# Side-chain swaps in a nanobody against an NTF2 family protein

The target was a nuclear transport factor 2 (NTF2) family protein from Streptomyces inhibens, or possibly one domain of it. The site spanned helices, strands and loops, with hydrophobic residues alongside polar and charged ones.

Target sequence: MAVDIDQFVDRYIAVWNEPDPVARRRRIAEVWAADAVELTPEARYQGLEALEERVTSAHNQLVRDGGHLFRSAGDATAHHGAVSFTTHMIPAAGGAIAWTGRTFATLDEDRRIRYEYQFTVDLTKAPA

Starting nanobody: EVQLVESGGGLVQAGGSLRLSCVASGINIENALMAWYRQPPGNERDWVATIANGNTFYADSVKGRFTVSRDNAKNTLYLQMNSLEPEDTATYYCWDFNANIWGQGTLVTVSS

The predicted pose of the binder on its target:
């Protein structure tokens, strides 16, 4: 059965939006390999413990407390065990996109992320 | 070493203004998603504002009074606080999304 790339991205996005910490930990392990590495412009996170701390902090600060949600841009593509997609952060009440990230990731044999490169997209020099 | 250092807090009378600074080192904040939080005495940390690129978002309690801005040349995030009220008394922190780091905080006290 081929991996449905849209379902994969939905599971990835769901991690960041998950309000239950027990469910969040489970979703993280379903999306990332145990030895996964996320490379952002500012920091490197390796392993499920580091990723859980990273995701939990982002969720608590931006989603739970900051009133934002993460959403797929619907542009996912995949080939040769690699996936590329765009994530938007938006106010939960609606409005302009607050932040955009572009992800390139390689998957392991169980279709979990092994390496993830997270890029911050410069939407514009002027406010949206 | 990656650090965020807040400054500019102090004692101010109600109706007054302050500008807080958050100086980043070890990372470039030019396009970073960052946020301001505050912790009133004896209470939990509350979200104040978020900035990503030129987009800013504010908690309802500070809308129209507080403004977030960024000086890329100084690698510094600012919080301009106007029309301060006693309820704004708190330690103010900046936070960076991708590095998942907090500053040490700067205390703002607003007197009646």
């Amino acid at each position: 059965m081929a991996v449905d790339i849209d379902q994969f991205v939905d599971r990835y996005i769901a991690v960041w939006n998950e309000p239950d910490p027990v469910a969040r930990r489970r979703r993280i392990a379903e999306v990332w390999a145990a030895d996964a590495v996320e490379l952002t412009p500012e920091a490197r996170y390796q392993g499920l413990e580091a990723l859980e701390e990273r995701v939990t902090s982002a969720h608590n600060q931006l989603v739970r407390d900051g009133g934002h949600l993460f959403r797929s841009a619907g542009d996912a593509t995949a080939h040769h065990g690699a996936v590329s997609f765009t994530t938007h952060m938006i106010p939960a009440a609606g409005g302009a996109i607050a932040w955009t990230g572009r992800t390139f990731a390689t998957l392991d044999e169980d279709r979990r992320i092994r390496y993830e490169y997270q890029f911050t997209v410069d939407l514009t020099k002027a406010p949206a | 070493e990656v650090q965020l250092v807040e400054s500019g807090g102090g004692l101010v009378q109600a109706g007054g203004s302050l500008r807080l600074s958050c100086v980043a080192s070890g990372i470039n904040i030019e396009n970073a998603l960052m946020a301001w939080y505050r912790q009133p005495p004896g209470n939990e940390r509350d979200w104040v504002a978020t900035i990503a690129n030129g987009n800013t978002f504010y908690a309802d309690s500070v809308k129209g009074r507080f403004t977030v801005s960024r000086d890329n040349a100084k690698n510094t995030l600012y919080l301009q606080m106007n029309s301060l009220e006693p309820e704004d008394t708190a330690t103010y922190y900046c936070w960076d999304f991708n590095a998942n780091i907090w500053g040490q905080g700067t205390l703002v006290t607003v007197s009646s």

All structures and binding effects here came from computation, not experiment. Numbering runs sequentially along each chain rather than by an antibody scheme. Each variant was built on and compared with the current lead, initially the starting nanobody.

## CDR3 and CDR1 at the helical face

The binder carrying F97Y was predicted to match the current lead, so the swap was not kept. In CDR3, F97 sat against target W16, R54, A58, L62, F70 and W99, with a backbone hydrogen bond to target R54. Tyrosine retained all of this except the F70 contact, suggesting that the pocket accepted the ring but gained nothing from a hydroxyl.

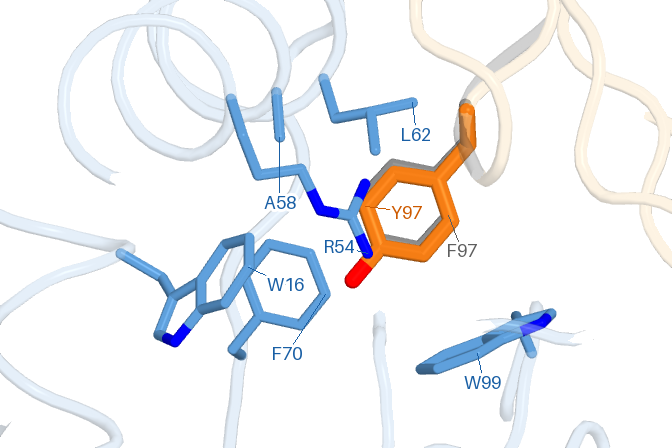
F97Y among target W16, L62, F70 and W99, with the old side chain gray, the new one orange and target residues blue. In every panel, a dashed line is a polar contact in that particular model; some don't hold up in repeat predictions, and the text doesn't count them.

Following F97I, the binder was predicted to bind far more weakly. It could not be placed reliably on the target, so its new contacts were unknown. Isoleucine is hydrophobic too, but its shorter, branched shape probably could not fill the space of a flat ring.

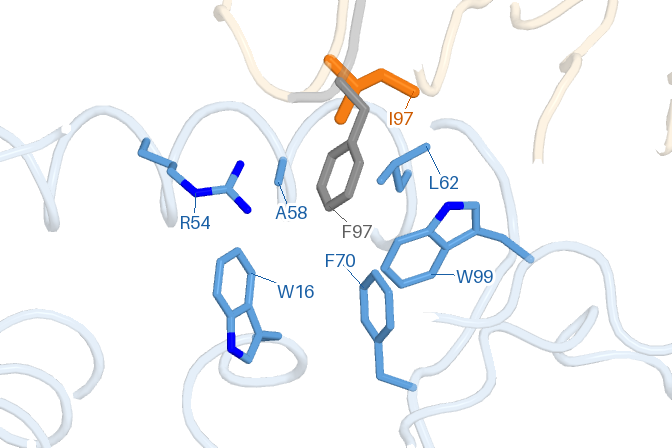
F97I with target W16, L62, F70 and W99.

The computed consequence of L33Y was greatly weakened binding. L33 in CDR1 had nestled against target L62, M89 and W99, whereas the tyrosine variant had no dependable binding geometry. A long ring with a polar tip may have been too much for this nonpolar patch.

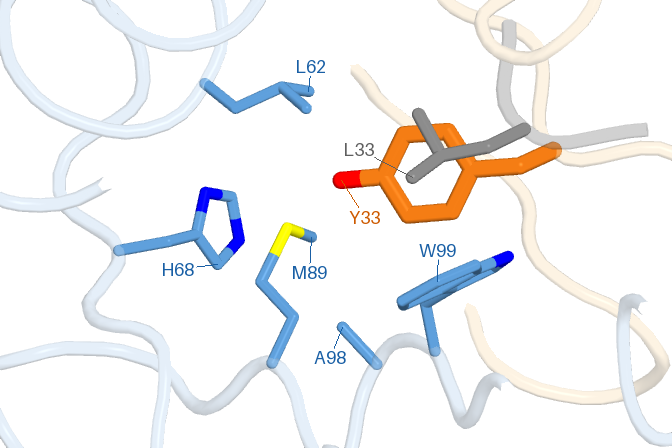
L33Y near target L62, H68, M89 and W99.

With N100Y, the binder was predicted to fall far short of the current lead. N100 in CDR3 had hydrogen-bonded to target S57 on a helix. No trustworthy complex emerged with tyrosine, perhaps because a bulky ring could not stand in for that short polar contact.

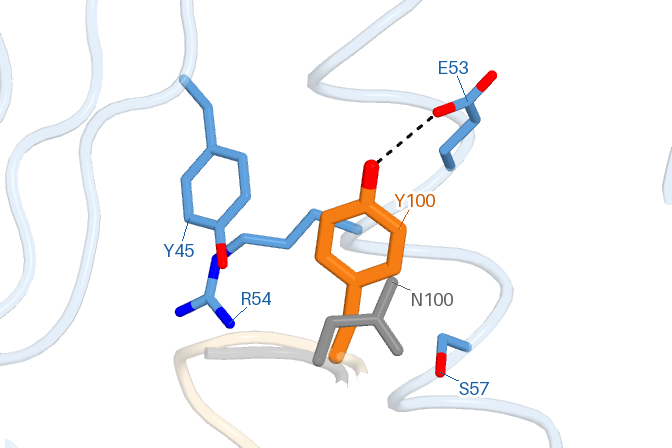
N100Y beside target Y45, E53, R54 and S57.

## Around target H68, M89 and S57

After T50A, modelled binding was much weaker. T50 in CDR2 had rested against target H68, while alanine made no consistent contact. Binder N31 gained packing and a hydrogen bond with target D122, but these apparently could not replace what threonine supplied.

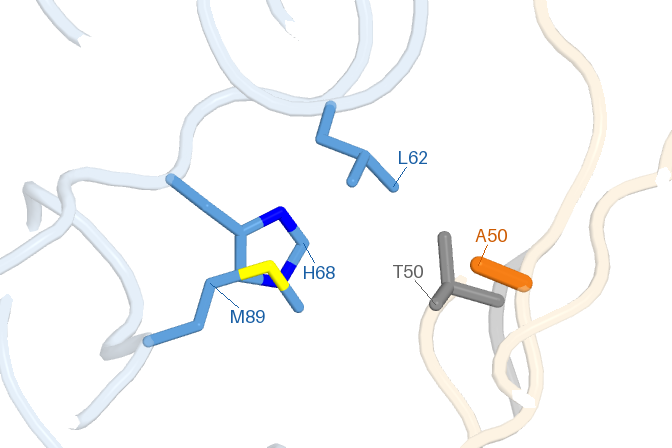
T50A with target L62, H68 and M89.

L33N brought a large predicted loss of binding. No reliable arrangement replaced leucine's contacts with target L62, M89 and W99. Asparagine is close to leucine in size but polar, so together with L33Y this suggested that both shape and hydrophobicity mattered.

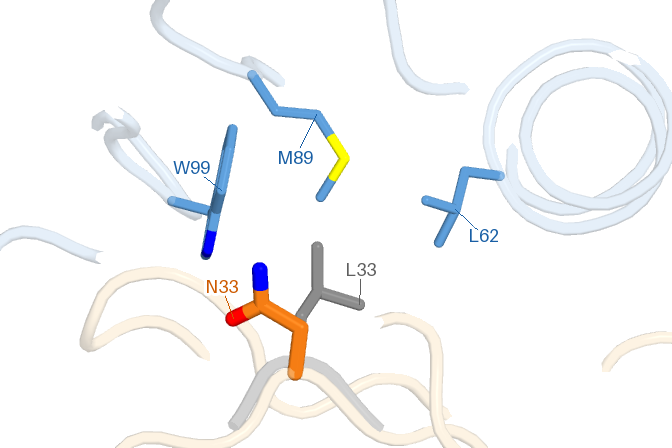
L33N laid onto the earlier design's pose, with target L62, M89 and W99.

The N100W variant was predicted to underperform the current lead by a wide margin. As with tyrosine, replacing the hydrogen-bond partner of target S57 left the binder's placement uncertain. Both results were consistent with a position suited to a small polar group.

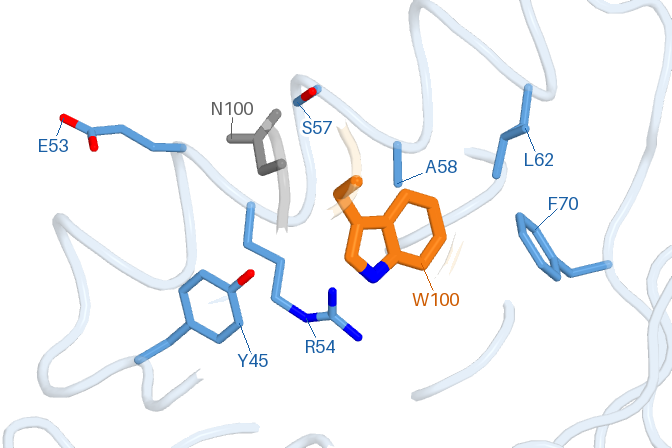
N100W near target Y45, R54, S57 and A58.

Following T50P, the binder was expected to bind more weakly. Proline still touched target H68, which may explain why it cost less than alanine. However, it lacks a hydroxyl and constrains the backbone, and elsewhere binder N98 lost its hydrogen bond to target R54.

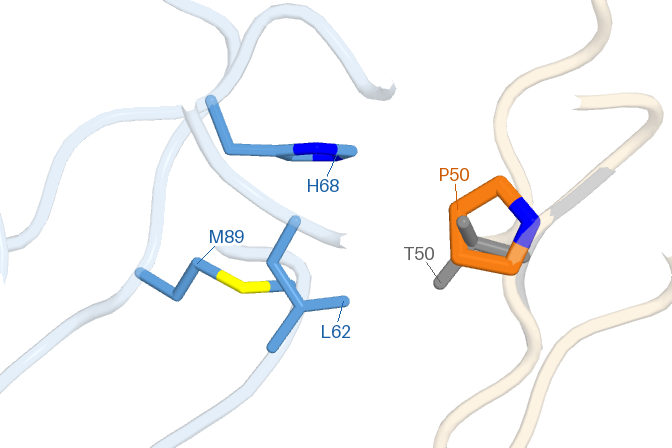
T50P with target L62, H68 and M89.

## CDR2 and CDR1 near target A98 and E42

The predicted consequence of F57L was strengthened binding, and this variant became the current lead. F57 in CDR2 had lain against target P91 and A98. Leucine kept both and also reached H68, as did binder framework residue W47, so the smaller side chain may have allowed a closer fit. Meanwhile, binder N98 traded a hydrogen bond with target T120 for one with E42.

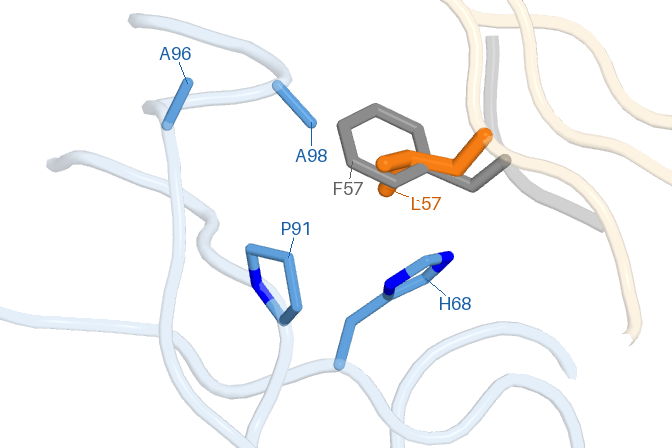
F57L among target H68, P91, A96 and A98.

The binder carrying A32K fell far below the current lead in predicted binding. A32 in CDR1 had only grazed target E42, while lysine packed against it and formed a salt bridge. Yet binder L57 lost target A98, and binder N98 lost its hydrogen bond to target R54. Accommodating the long side chain plausibly cost more than the charge pair returned.

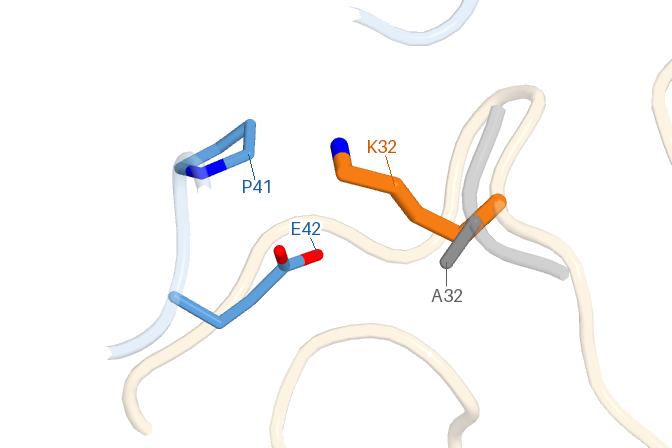
A32K beside target P41 and E42.

Following G54R, the binder was predicted to bind more strongly, and the swap joined F57L in the current lead. The CDR2 glycine had made no lasting contact. Arginine lay along target I97, A98, T100 and L123, hydrogen-bonded to T100 and paired its backbone with that of A98. Neighboring binder N53 also gained contacts with target W99, T120 and the T100 backbone, suggesting that the loop had settled against this strand.

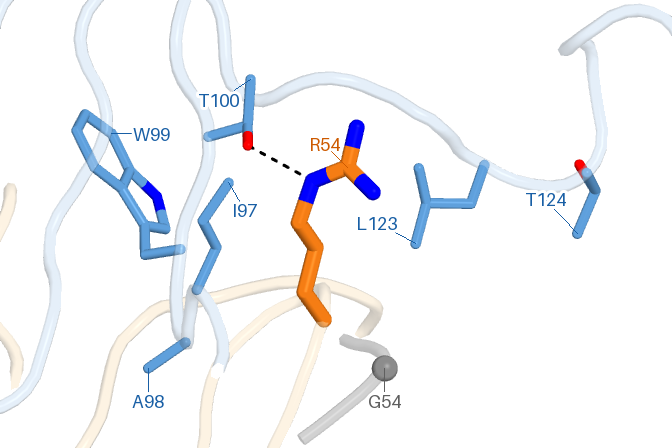
G54R with target I97, A98, W99, T100 and L123.

## CDR3 and CDR2 around target W99

With N98Y, predicted binding about equaled that of the current lead, which stayed in place. N98 in CDR3 had touched target T40 and E42 and hydrogen-bonded to target R54. Tyrosine gave up that bond, kept the backbone bond to target Y45 and added packing with P41, W99 and Q118, apparently an even trade.

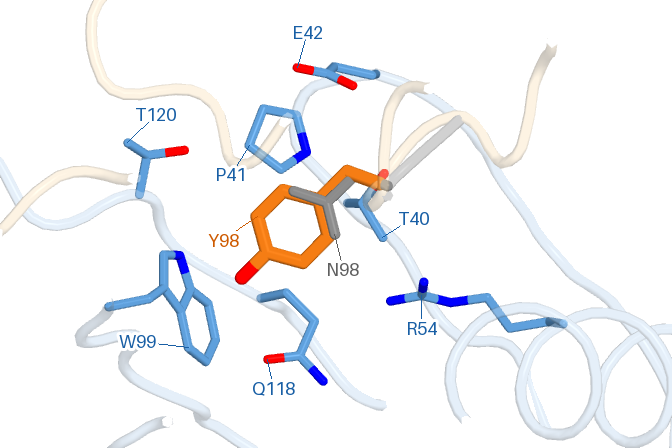
N98Y among target T40, P41, E42, W99 and Q118.

After F97I, now made on the updated lead, computed binding was again far weaker. Without the ring that had contacted target W16, F70 and W99, no credible placement was found. The added CDR2 contacts seemingly could not make up for it.

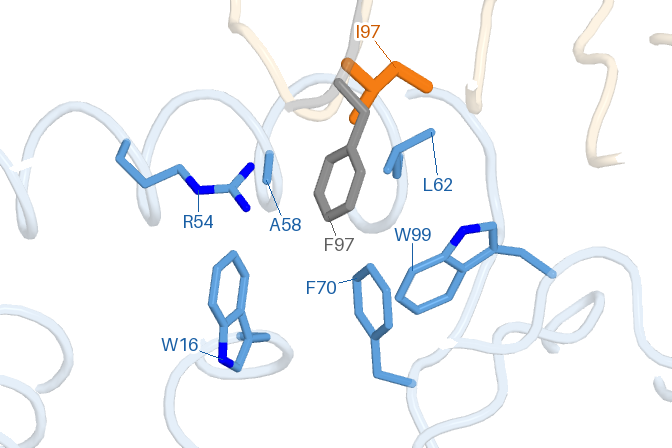
F97I laid onto the earlier design's pose, with target W16, L62, F70 and W99.

N55I resulted in sharply weakened predicted binding. In the current lead, N55 of CDR2 packed against target A98 and shared a backbone hydrogen bond with it. Isoleucine kept only the packing, while binder W47 lost its contact with target H68 and binder T50 its hydrogen bond there. The branched side chain may have disfavored the loop shape that asparagine allowed.

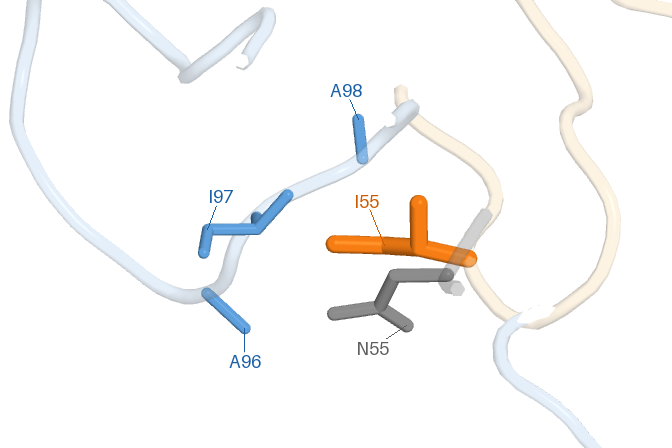
N55I beside target A96, I97 and A98.

The N98F variant was predicted to bind about as well as the current lead and was not adopted. Like tyrosine, phenylalanine exchanged the hydrogen bond to target R54 for packing with P41, W99 and Q118. The backbone bond to target Y45 survived with all three residues, which may help explain the tolerance.

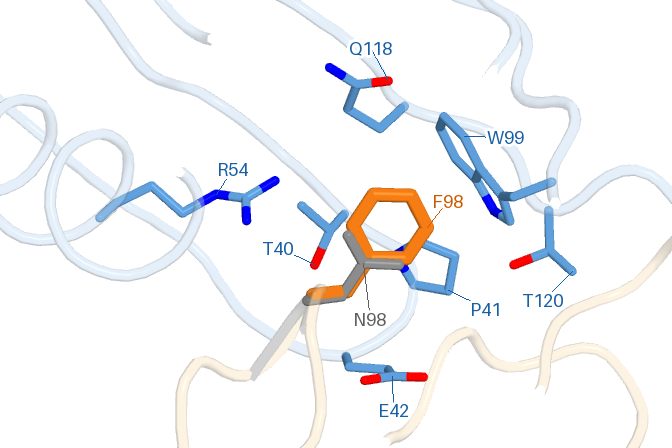
N98F among target T40, P41, E42, W99 and Q118.

Following A52H, modelled binding was weaker. A52 in CDR2 had touched target W99, and histidine added T120. However, binder N53 lost its hold on target W99 and the T100 backbone, and binder T50 lost its hydrogen bond to target H68. The larger ring probably displaced its neighbors.

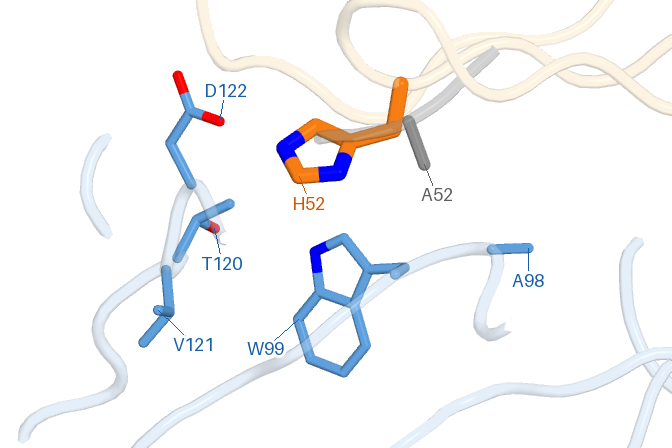
A52H near target A98, W99, T120 and D122.

## The target's E42 loop and A98 strand

The computed effect of D96K was weakened binding. D96 in CDR3 had sat near the like-charged target E42, and lysine turned that into a salt bridge. But adjacent binder F97 lost contact with target F70 and R54, including its backbone hydrogen bond. Disturbing that ring likely outweighed the better charge pairing.

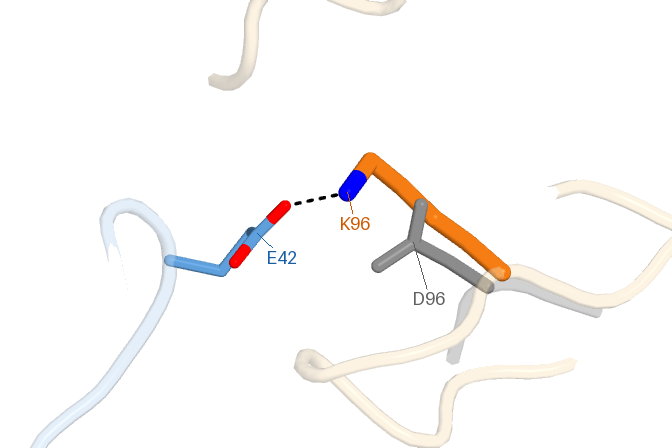
D96K beside target E42.

The binder carrying R54S was predicted to underperform the current lead, so arginine stayed. Serine kept none of arginine's contacts with target I97, A98, T100 and L123, and binder N53 lost those it had gained with G54R. Like glycine, serine appeared too short to span this surface.

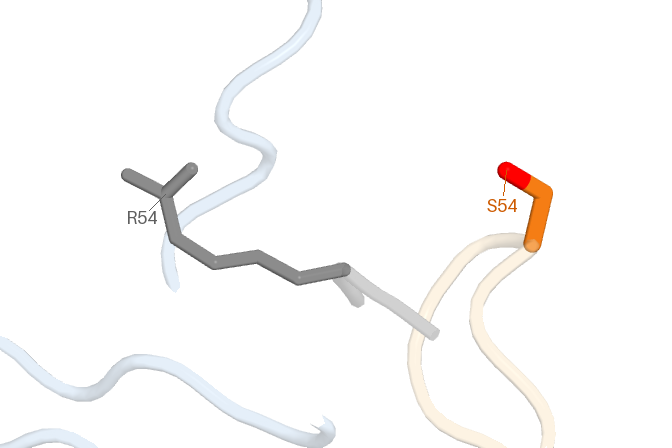
R54S with the old binder laid onto the new pose and no target residue near enough to draw.

## The interface as a whole

The best design was F57L/G54R, predicted to bind far better than the starting nanobody, with a confidently modelled interface.

Final sequence: EVQLVESGGGLVQAGGSLRLSCVASGINIENALMAWYRQPPGNERDWVATIANRNTLYADSVKGRFTVSRDNAKNTLYLQMNSLEPEDTATYYCWDFNANIWGQGTLVTVSS

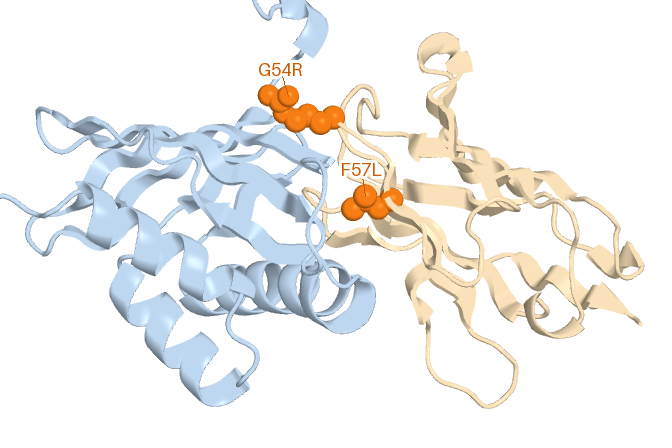
The final complex, with the target pale blue, the binder pale orange and the F57L/G54R side chains as orange spheres.

For this target, the predictions favored a hydrophobic center, with an aromatic ring at binder position 97 and leucine at 33, both against target L62 and W99. In CDR2 they favored threonine at 50 and leucine at 57 beside target H68, a small alanine at 52, and a long arginine at 54 followed by asparagine at 55, both bonded to the backbone of target A98. Binder position 100 did best as asparagine, while 98 accepted asparagine, tyrosine or phenylalanine.

The predictions argued against isoleucine at binder positions 55 and 97, tyrosine or asparagine at 33, large rings at 52 and 100, alanine or proline at 50, and short residues at 54. They also disfavored lysine at 32 or 96, where each salt bridge to target E42 came with lost contacts elsewhere.